One glutamate stands out on this target, a bacterial DUF2116 family Zn-ribbon domain-containing protein: it sits on a strand just after two aspartates, and both chains of the starting antibody Fv reach it. Every structure here, and every effect on binding, comes from computation rather than measurement.

Target: MKNKCKICKKTIIGRSDKIFCSTYCKNYYHKHLRYATKKAAVEINGFLKRNYAILLELVGKNKTQRKVYRNLLANKNFRFKYHTHLQTNSKGKTYHYIYDLAWMPFSDDEILIIRKRNP

Starting design: VH: EVQLVESGGGVVQPGGSLRLSCVASGFTFGNYRSNWVRQAPGKGLEWVAFVRSDGSSKYYAESVRGRFTISRDDSKNTVFLQMDSLRPEDTAIYYCAKGDGNYHPRYVSSVLEHWGQGTLVTVSS VL: QSALTQPASVSGSPGQSITISCTGTTSDLGEDAFVSWYQQHPGKAPKAIIFDGDKRPSGISNRFSGSKFGNTASLTISGLQAEDEADYYCAAYLENNRWLFGGGTKVTVL

Predicted complex (target, then binder):
């Protein structure tokens, strides 16, 4: 059976593994896929960017670690739920990464902020 | 001009009780955490107890857990250490200690920068 | 936990540099540890001289310096003077707002 183009529905001529009849339809599909992906991600990416800016300002350019009160982050409207990934150290403490920065609950009201070269 | 003054030390028999006080001045007491650190005669420093600035969290060294209680009264700028079931090994100078450094709105300094002169507790039969 | 390990005593002549070590477990003195150093003269309260590994409180001479490598923190006193004769304690600030002190080092100026 001959496959039909995923975009225009015309019969595809060529290899049986082709999904698009032309470069135009292939580009159209991938352009709309990128647009839909960006649209779905825009809100959470905004939260991540805001969180990163807060951590970056607090740790500064010349330091690899800082300790702050949790309420300082809360007062800057830091969104504790949003991070890129998690890592747990050998003490069972969880580091919440936002790209190359991370925060970790050091105590009940203190947060350790770190910068990692290899996040 | 931060000052910490301990009081309430004395001589007590084993099994007795004492209440230590630490009166603070020269800073905003409600923003700071408080610690008790003790030093037995001729011995080193031993951390005893901690209370959070709002009083919500308290932690104790295992050697005193269940016998000592730390508390604070912000209206009097005072930290207390209630010591019950005292033992001869509790004999020490008891210091009140706080970390305020130069106040910094962003960063926590991990230091006991301000110490009182201590109050002596002697537990002997 | 155990106390941090310090030598019982260190001595030096005036003008020399001396170093006091402070060793702990990875849990107590690992990469995320916050170390401070305290000087205590006889009959006096302890005084902070180094915090956060290498910082000096206001009024502390730059002859005192701190460093940390692995699980060992070090206090160096350069240009040793008679008034440096005292007991020195390292301390680690730990989770749950706990403090762990070293056993102390008596510094003697010869």
């Amino acid at each position: 059976m001959k496959n039909k183009c995923k975009i225009c529905k015309k019969t595809i001529i060529g290899r049986s593994d082709k999904i698009f009849c032309s470069t135009y339809c292939k580009n159209y599909y991938h352009k709309h896929l990128r647009y839909a992906t960006k649209k779905a991600a825009v809100e959470i990416n905004g939260f991540l960017k805001r969180n990163y800016a807060i951590l970056l300002e607090l740790v500064g350019k010349n330091k690899t670690q800082r300790k702050v009160y949790r309420n300082l982050l809360a007062n800057k409207n830091f969104r504790f739920k949003y991070h890129t990934h998690l890592q747990t150290n050998s003490k069972g403490k969880t580091y919440h990464y936002i790209y190359d920065l991370a925060w970790m609950p050091f105590s009940d009201d203190e947060i350790l902020i770190i910068r990692k070269r290899n996040p | 001009e931060v000052q910490l003054v301990e009081s309430g030390g004395g001589v007590v028999q084993p099994g007795g009780s004492l209440r230590l006080s630490c009166v603070a001045s020269g800073f905003t007491f409600g923003n700071y955490r408080s610690n008790w650190v003790r030093q037995a005669p001729g011995k080193g420093l031993e951390w005893v107890a901690f209370v959070r600035s709002d009083g919500s969290s308290k932690y104790y060294a295992e050697s005193v857990r269940g016998r000592f209680t730390i508390s604070r009264d912000d209206s009097k700028n005072t930290v207390f250490l209630q010591m019950d079931s005292l033992r001869p090994e509790d004999t020490a100078i008891y210091y009140c200690a706080k970390g305020d450094g130069n106040y910094h709105p962003r960063y926590v300094s991990s230091v006991l920068e301000h110490w009182g002169q201590g109050t002596l507790v002697t537990v002997s039969s | 936990q155990s106390a941090l390990t310090q030598p019982a005593s260190v001595s030096g002549s005036p003008g020399q540099s001396i170093t006091i070590s402070c060793t702990g477990t990875t849990s107590d003195l690992g990469e995320d540890a916050f170390v401070s150093w305290y000087q205590q003269h006889p009959g006096k309260a302890p005084k902070a001289i180094i915090f956060d590994g290498d910082k000096r409180p206001s009024g502390i001479s730059n002859r005192f310096s701190g460093s940390k490598f692995g699980n060992t923190a070090s206090l160096t006193i350069s240009g040793l003077q008679a008034e440096d004769e005292a007991d020195y304690y390292c301390a680690a600030y730990l989770e749950n707002n706990r403090w762990l002190f070293g056993g102390g080092t008596k510094v003697t100026v010869l």

HC and LC mark the antibody's heavy and light chains, and residues without either prefix belong to the target. Numbering is sequential along each chain.

## Candidate 1

Does HC R52S + HC Y107W + LC S27Q + LC N96D make the antibody stick better? No, predicted binding stays roughly where it was.

HC Ser52 gives up the arginine's salt bridges to Asp108 and Asp109. HC Trp107 keeps a hydrogen bond to the Leu58 backbone but leaves Val68. Meanwhile, LC Gln27 adds a hydrogen bond to Ser90, and LC Asp96 pairs with Lys93 and bonds to the Phe106 backbone. Gains and losses may cancel, and the starting design stays.

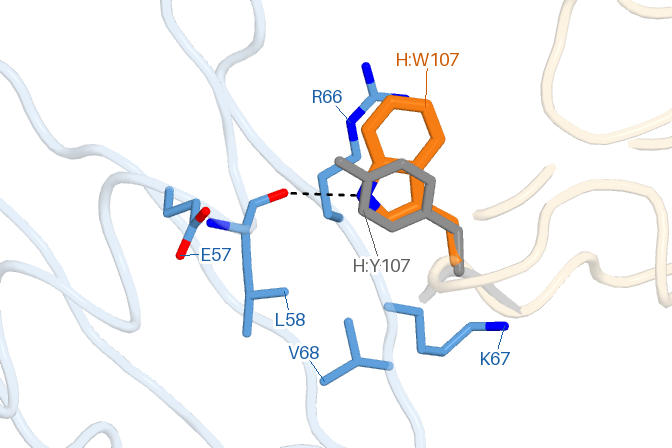
HC Y107W near Leu58, Arg66 and Val68, with the old side chain gray, the new one orange and target residues blue. Here and below, any dashes link polar atoms that lie close in one sampled model; the description keeps to bonds found in a majority of the models.

## Candidate 2

Is binding lower or higher after LC S27I + LC F34W + LC N96R? Lower, by prediction.

The original LC Phe34, in CDR-L1, rests against Lys67, Phe106 and Leu112. Tryptophan could crowd that space, and LC Arg96 could repel Lys93, but with no reliable model of the complex these are guesses.

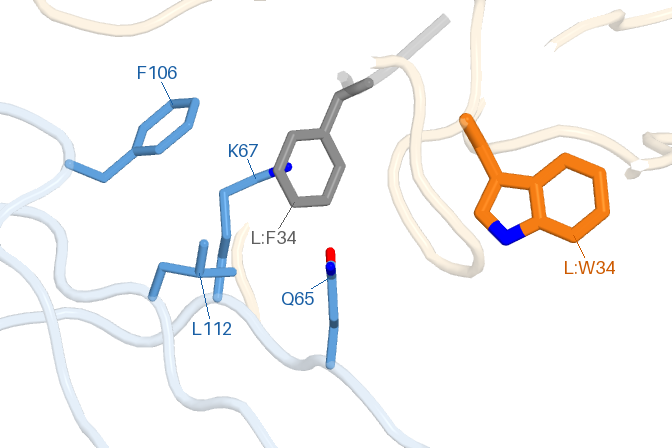
LC F34W beside Gln65, Lys67, Phe106 and Leu112.

## Candidate 3

Is HC S57A + HC Y107I + LC D32F a help, a hindrance or neither? Neither, really, in the prediction.

LC Phe32 trades a hydrogen bond to Tyr95 for broader packing over Gln65, Tyr95, Leu112 and Ile114. HC Ala57 has no hydroxyl to offer Asp108, and HC Ile107 holds only Arg66, losing Leu58 and Val68. The added packing may just offset these losses, and nothing carries forward.

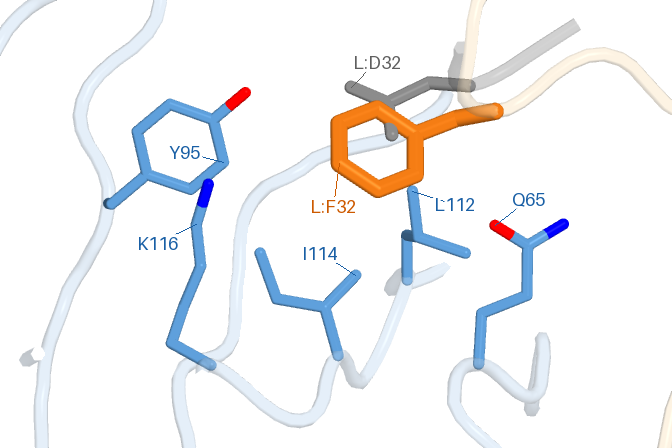
LC D32F near Gln65, Tyr95, Leu112 and Ile114.

## Candidate 4

Would HC G101I + HC R106G + LC F34Q tighten the antibody's hold? Yes, predicted binding improves, making this the best design so far.

In CDR-H3, HC Arg106 lay against Leu72. Glycine instead forms a backbone-to-backbone hydrogen bond with Tyr69, perhaps because its flexibility lets the loop settle along the target strand. HC Ile101 grazes Tyr69, and HC Tyr107 now reaches Leu72. LC Gln34 leaves Leu112 but hydrogen-bonds to Gln65. All three carry forward, their separate contributions unknown.

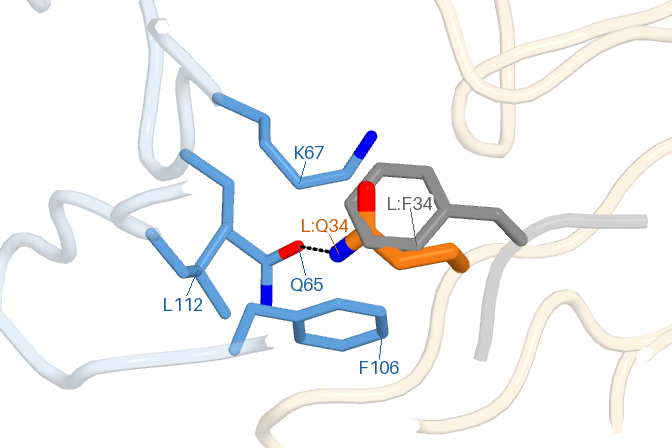
LC F34Q beside Gln65, Lys67, Phe106 and Leu112.

## Candidate 5

Does binding rise or fall with HC G106N + LC S27I + LC Y93F? It is predicted to fall sharply.

No dependable complex emerges. Phenylalanine lacks the hydroxyl with which LC Tyr93, in CDR-L3, can bond to Glu110, and asparagine may disturb the backbone pairing of HC Gly106 with Tyr69. LC Ser27 bonds to Lys91 through backbone, so the cost of replacing it is less obvious.

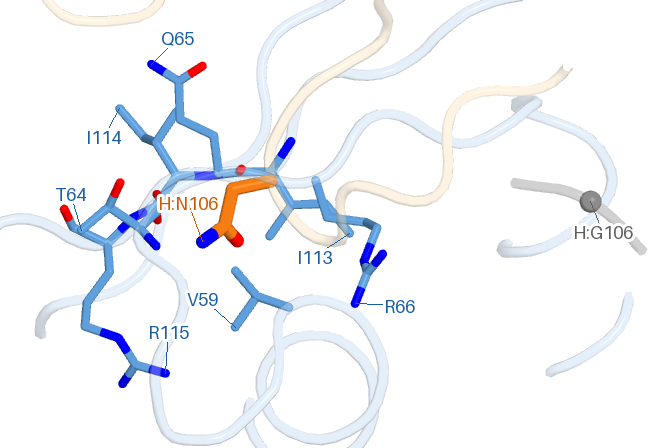
HC G106N laid onto the earlier design's pose, with Val59, Gln65, Arg66 and Ile114 among the residues drawn.

## Candidate 6

What is the verdict on HC R52S + HC G106R + LC E31D? A predicted hindrance.

The binding arrangement becomes uncertain. Serine cannot supply the salt bridges of HC Arg52 to Asp108 and Asp109, and restoring HC Arg106 probably sacrifices the Tyr69 backbone bond. LC Asp31 shortens a residue whose backbone bonded to Gln65, with unclear effect.

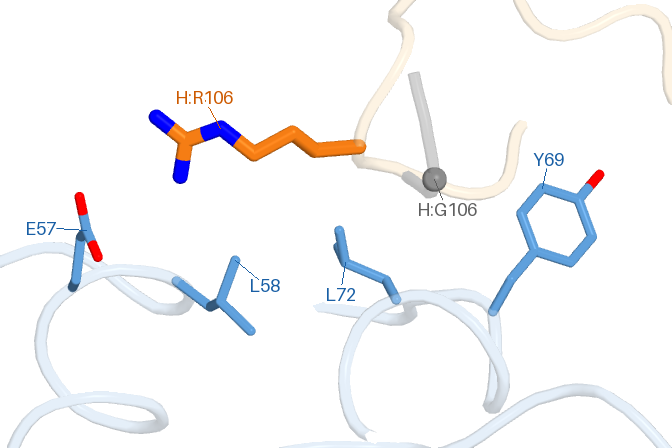
HC G106R near Glu57, Leu58, Tyr69 and Leu72.

## Candidate 7

Does HC V108F + LC E31L + LC K55Q + LC Y93W improve binding? No, it is predicted to make binding much worse.

HC Val108 pairs its backbone with Lys67 and nestles among Lys67, Val68, Tyr69 and Glu110. LC Tyr93 also touches Lys67 and Glu110, so enlarging both may overfill one region, though there is no trustworthy structure to check. The other replacements alter the Gln65 partner LC Glu31 and the marginal LC Lys55.

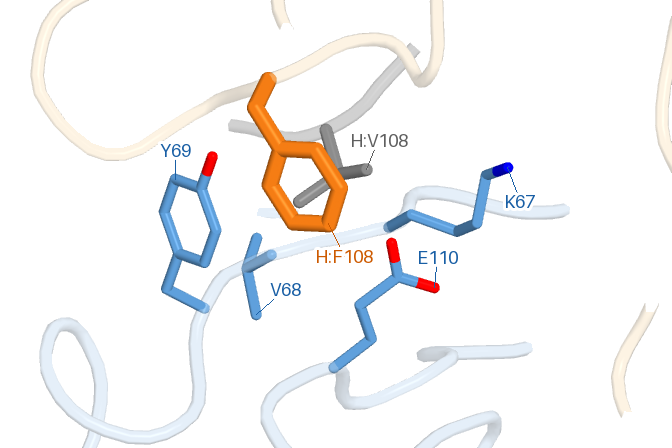
HC V108F among Lys67, Val68, Tyr69 and Glu110.

## Candidate 8

Is binding weaker or stronger after HC G99R + LC G30P + LC Q34F? Stronger, as computed, and this becomes the best design so far.

HC Gly99 had no steady contact. Arginine there forms a salt bridge with Glu110 and a hydrogen bond with Tyr69, its long, branched tip suiting both partners. The restored LC Phe34 exchanges the Gln65 hydrogen bond for packing on Gln65, Arg66, Lys67 and Leu112. LC Pro30 has no lasting contact but may stiffen its loop. Elsewhere, LC Asp54 pairs with Lys63, while backbone bonds to Lys91 and Gln65 lapse. The arginine is a plausible contributor, but is not tested alone.

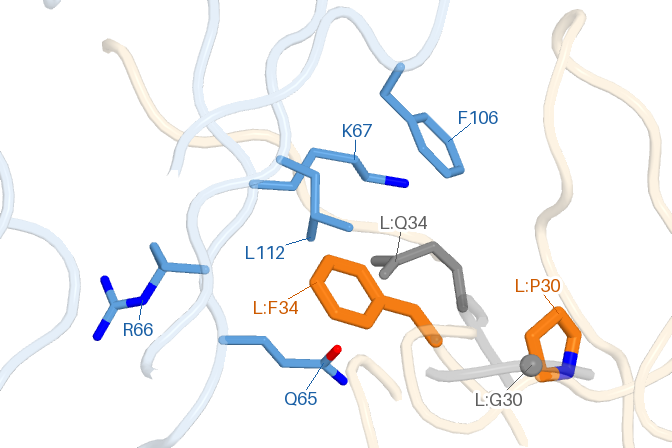
LC Q34F and LC G30P, with Gln65, Arg66, Lys67, Phe106 and Leu112.

## Candidate 9

Does HC V108I + HC L112F + LC D32G + LC L94G help, hinder or do neither? It hinders badly, according to the prediction.

The complex cannot be modelled with confidence. Even isoleucine may be too large for the place of HC Val108. Alternatively, the glycines could loosen the light-chain loops, removing the packing of LC Asp32 on Leu112. HC Leu112 had no steady target contact to lose.

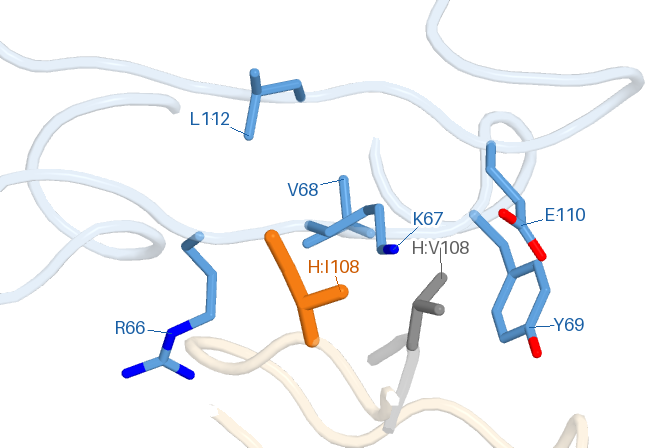
HC V108I laid onto the earlier design's pose, near Lys67, Val68, Tyr69 and Glu110.

## Candidate 10

Will HC S53D + HC D100N + HC Y107F + LC L94Q give a firmer grip? Yes, predicted binding improves, and all four join the best design so far.

HC Phe107 keeps the tyrosine's packing on Leu58, Arg66 and Val68 and adds Leu72, so a plain ring seems to suit this largely hydrophobic patch. HC Asp53 and HC Asn100 make no steady contact, and LC Gln94 only brushes Phe106, leaving their roles unexplained. Light-chain backbone bonds form to Lys91 and Phe106, while one to Ser107 and the Lys63 salt bridge disappear.

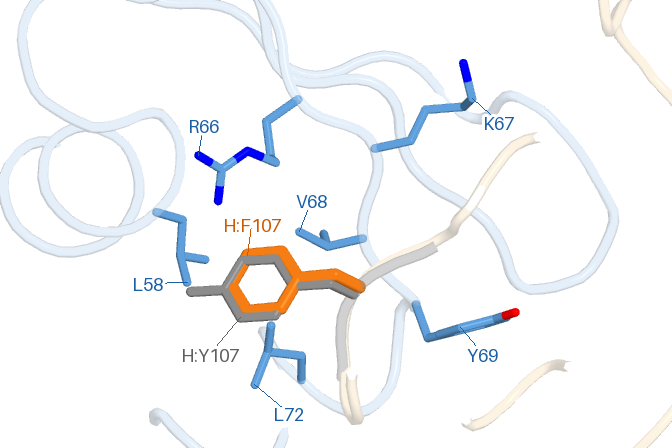
HC Y107F beside Leu58, Arg66, Val68 and Leu72.

## Candidate 11

Does binding go down or up with HC V108P + LC D54T + LC Y93I? Far down, in the model.

HC Pro108 touches the same residues as valine, but proline has no backbone NH, and the bond to Lys67 vanishes. LC Ile93 loses the tyrosine's hydrogen bond to Glu110 and most of its packing. HC Arg99 also releases Tyr69. Position 54 of the LC has no steady contact either way, so the other two replacements are likelier causes.

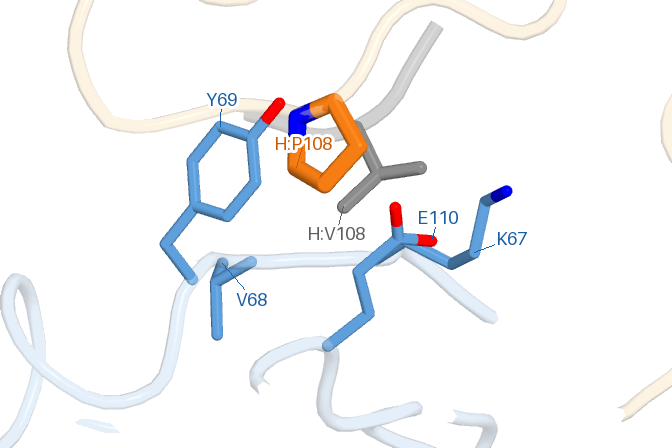
HC V108P among Lys67, Val68, Tyr69 and Glu110.

## Candidate 12

How should HC F107A + LC Y93L be judged? As a major predicted hindrance.

Both remove aromatic rings, and no credible arrangement is found. Alanine is presumably too short to cover Leu58, Arg66, Val68 and Leu72, while leucine cannot hydrogen-bond to Glu110 through its side chain. Their individual costs cannot be separated.

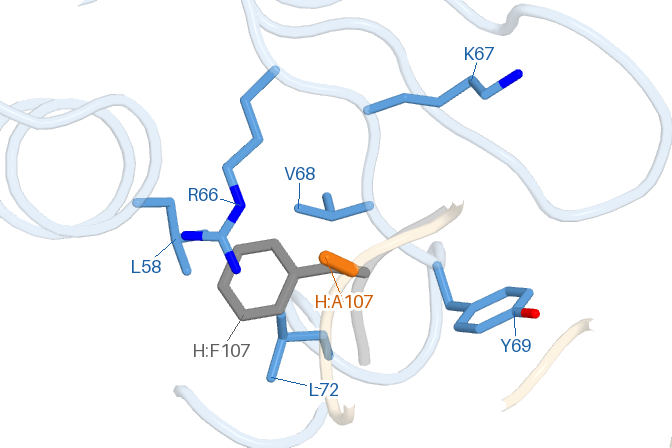
HC F107A beside Leu58, Arg66, Val68 and Leu72.

## Candidate 13

Does HC V111I + LC A33N make the antibody bind better? Yes, binding is predicted to improve, and this is now the best design so far.

LC Ala33 only skimmed Gln65, whereas asparagine hydrogen-bonds to Lys67, a natural partner for its amide oxygen. LC Asn96 and LC Asn97 gain backbone bonds to Ser107. HC Ile111, like the valine, has no steady target contact, so any contribution is probably indirect.

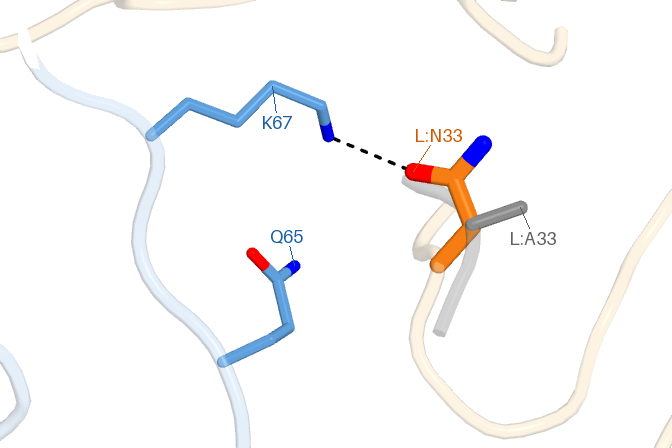
LC A33N near Gln65 and Lys67.

## Candidate 14

Is binding lower or higher after HC R99K + HC I101Y + HC G106R? Much lower, by prediction.

HC Lys99 keeps the Glu110 salt bridge but loses the hydrogen bond to Tyr69. HC Arg106 returns to Leu72, giving up the Tyr69 backbone bond. HC Tyr101 packs on Tyr69 as isoleucine did. The lost bonds to Tyr69 are a likely explanation.

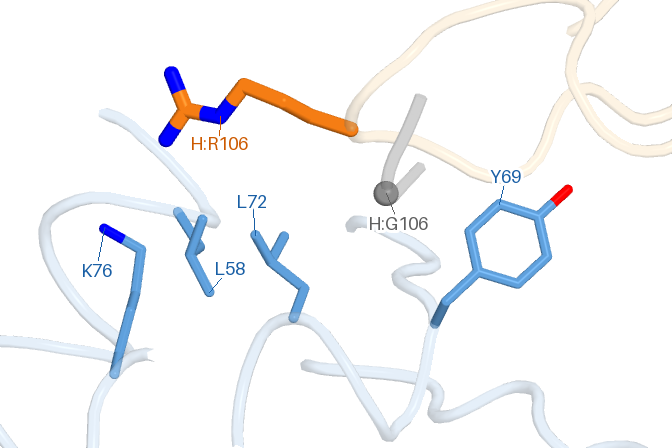
HC G106R near Leu58, Tyr69, Leu72 and Lys76.

## What this target wants

The best design overall is candidate 13, predicted to bind far better than the start, with a confidently modelled interface. It carries HC S53D + G99R + D100N + G101I + R106G + Y107F + V111I and LC G30P + A33N + L94Q.

Final design: VH: EVQLVESGGGVVQPGGSLRLSCVASGFTFGNYRSNWVRQAPGKGLEWVAFVRDDGSSKYYAESVRGRFTISRDDSKNTVFLQMDSLRPEDTAIYYCAKRNINYHPGFVSSILEHWGQGTLVTVSS VL: QSALTQPASVSGSPGQSITISCTGTTSDLPEDNFVSWYQQHPGKAPKAIIFDGDKRPSGISNRFSGSKFGNTASLTISGLQAEDEADYYCAAYQENNRWLFGGGTKVTVL

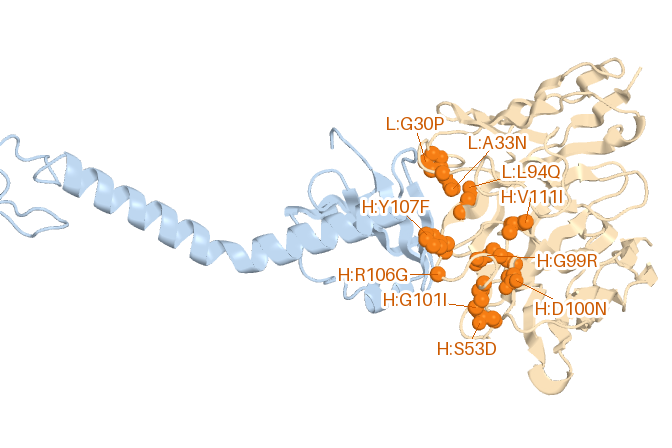
The whole final complex, target pale blue and antibody pale orange, with side chains that differ from the start as orange spheres.

The predictions favor a CDR-H3 that pairs with the target strand, using HC Gly106 at Tyr69 and the compact HC Val108 at Lys67, with HC Phe107 covering the Leu58, Val68 and Leu72 patch. Around Asp109 and Glu110 they favor arginines at HC 33, 52 and 99, the last also reaching Tyr69. On the light chain, they favor LC Tyr93, with its ring on Phe106 and its hydroxyl available to Glu110, and a small polar LC Asn33 for Lys67. LC 34 appears to accept phenylalanine or glutamine.

They argue against replacing HC Val108 or LC Tyr93, putting a side chain back at HC 106, or shrinking HC 107 to alanine. Since replacements always come in groups, these preferences remain inferences.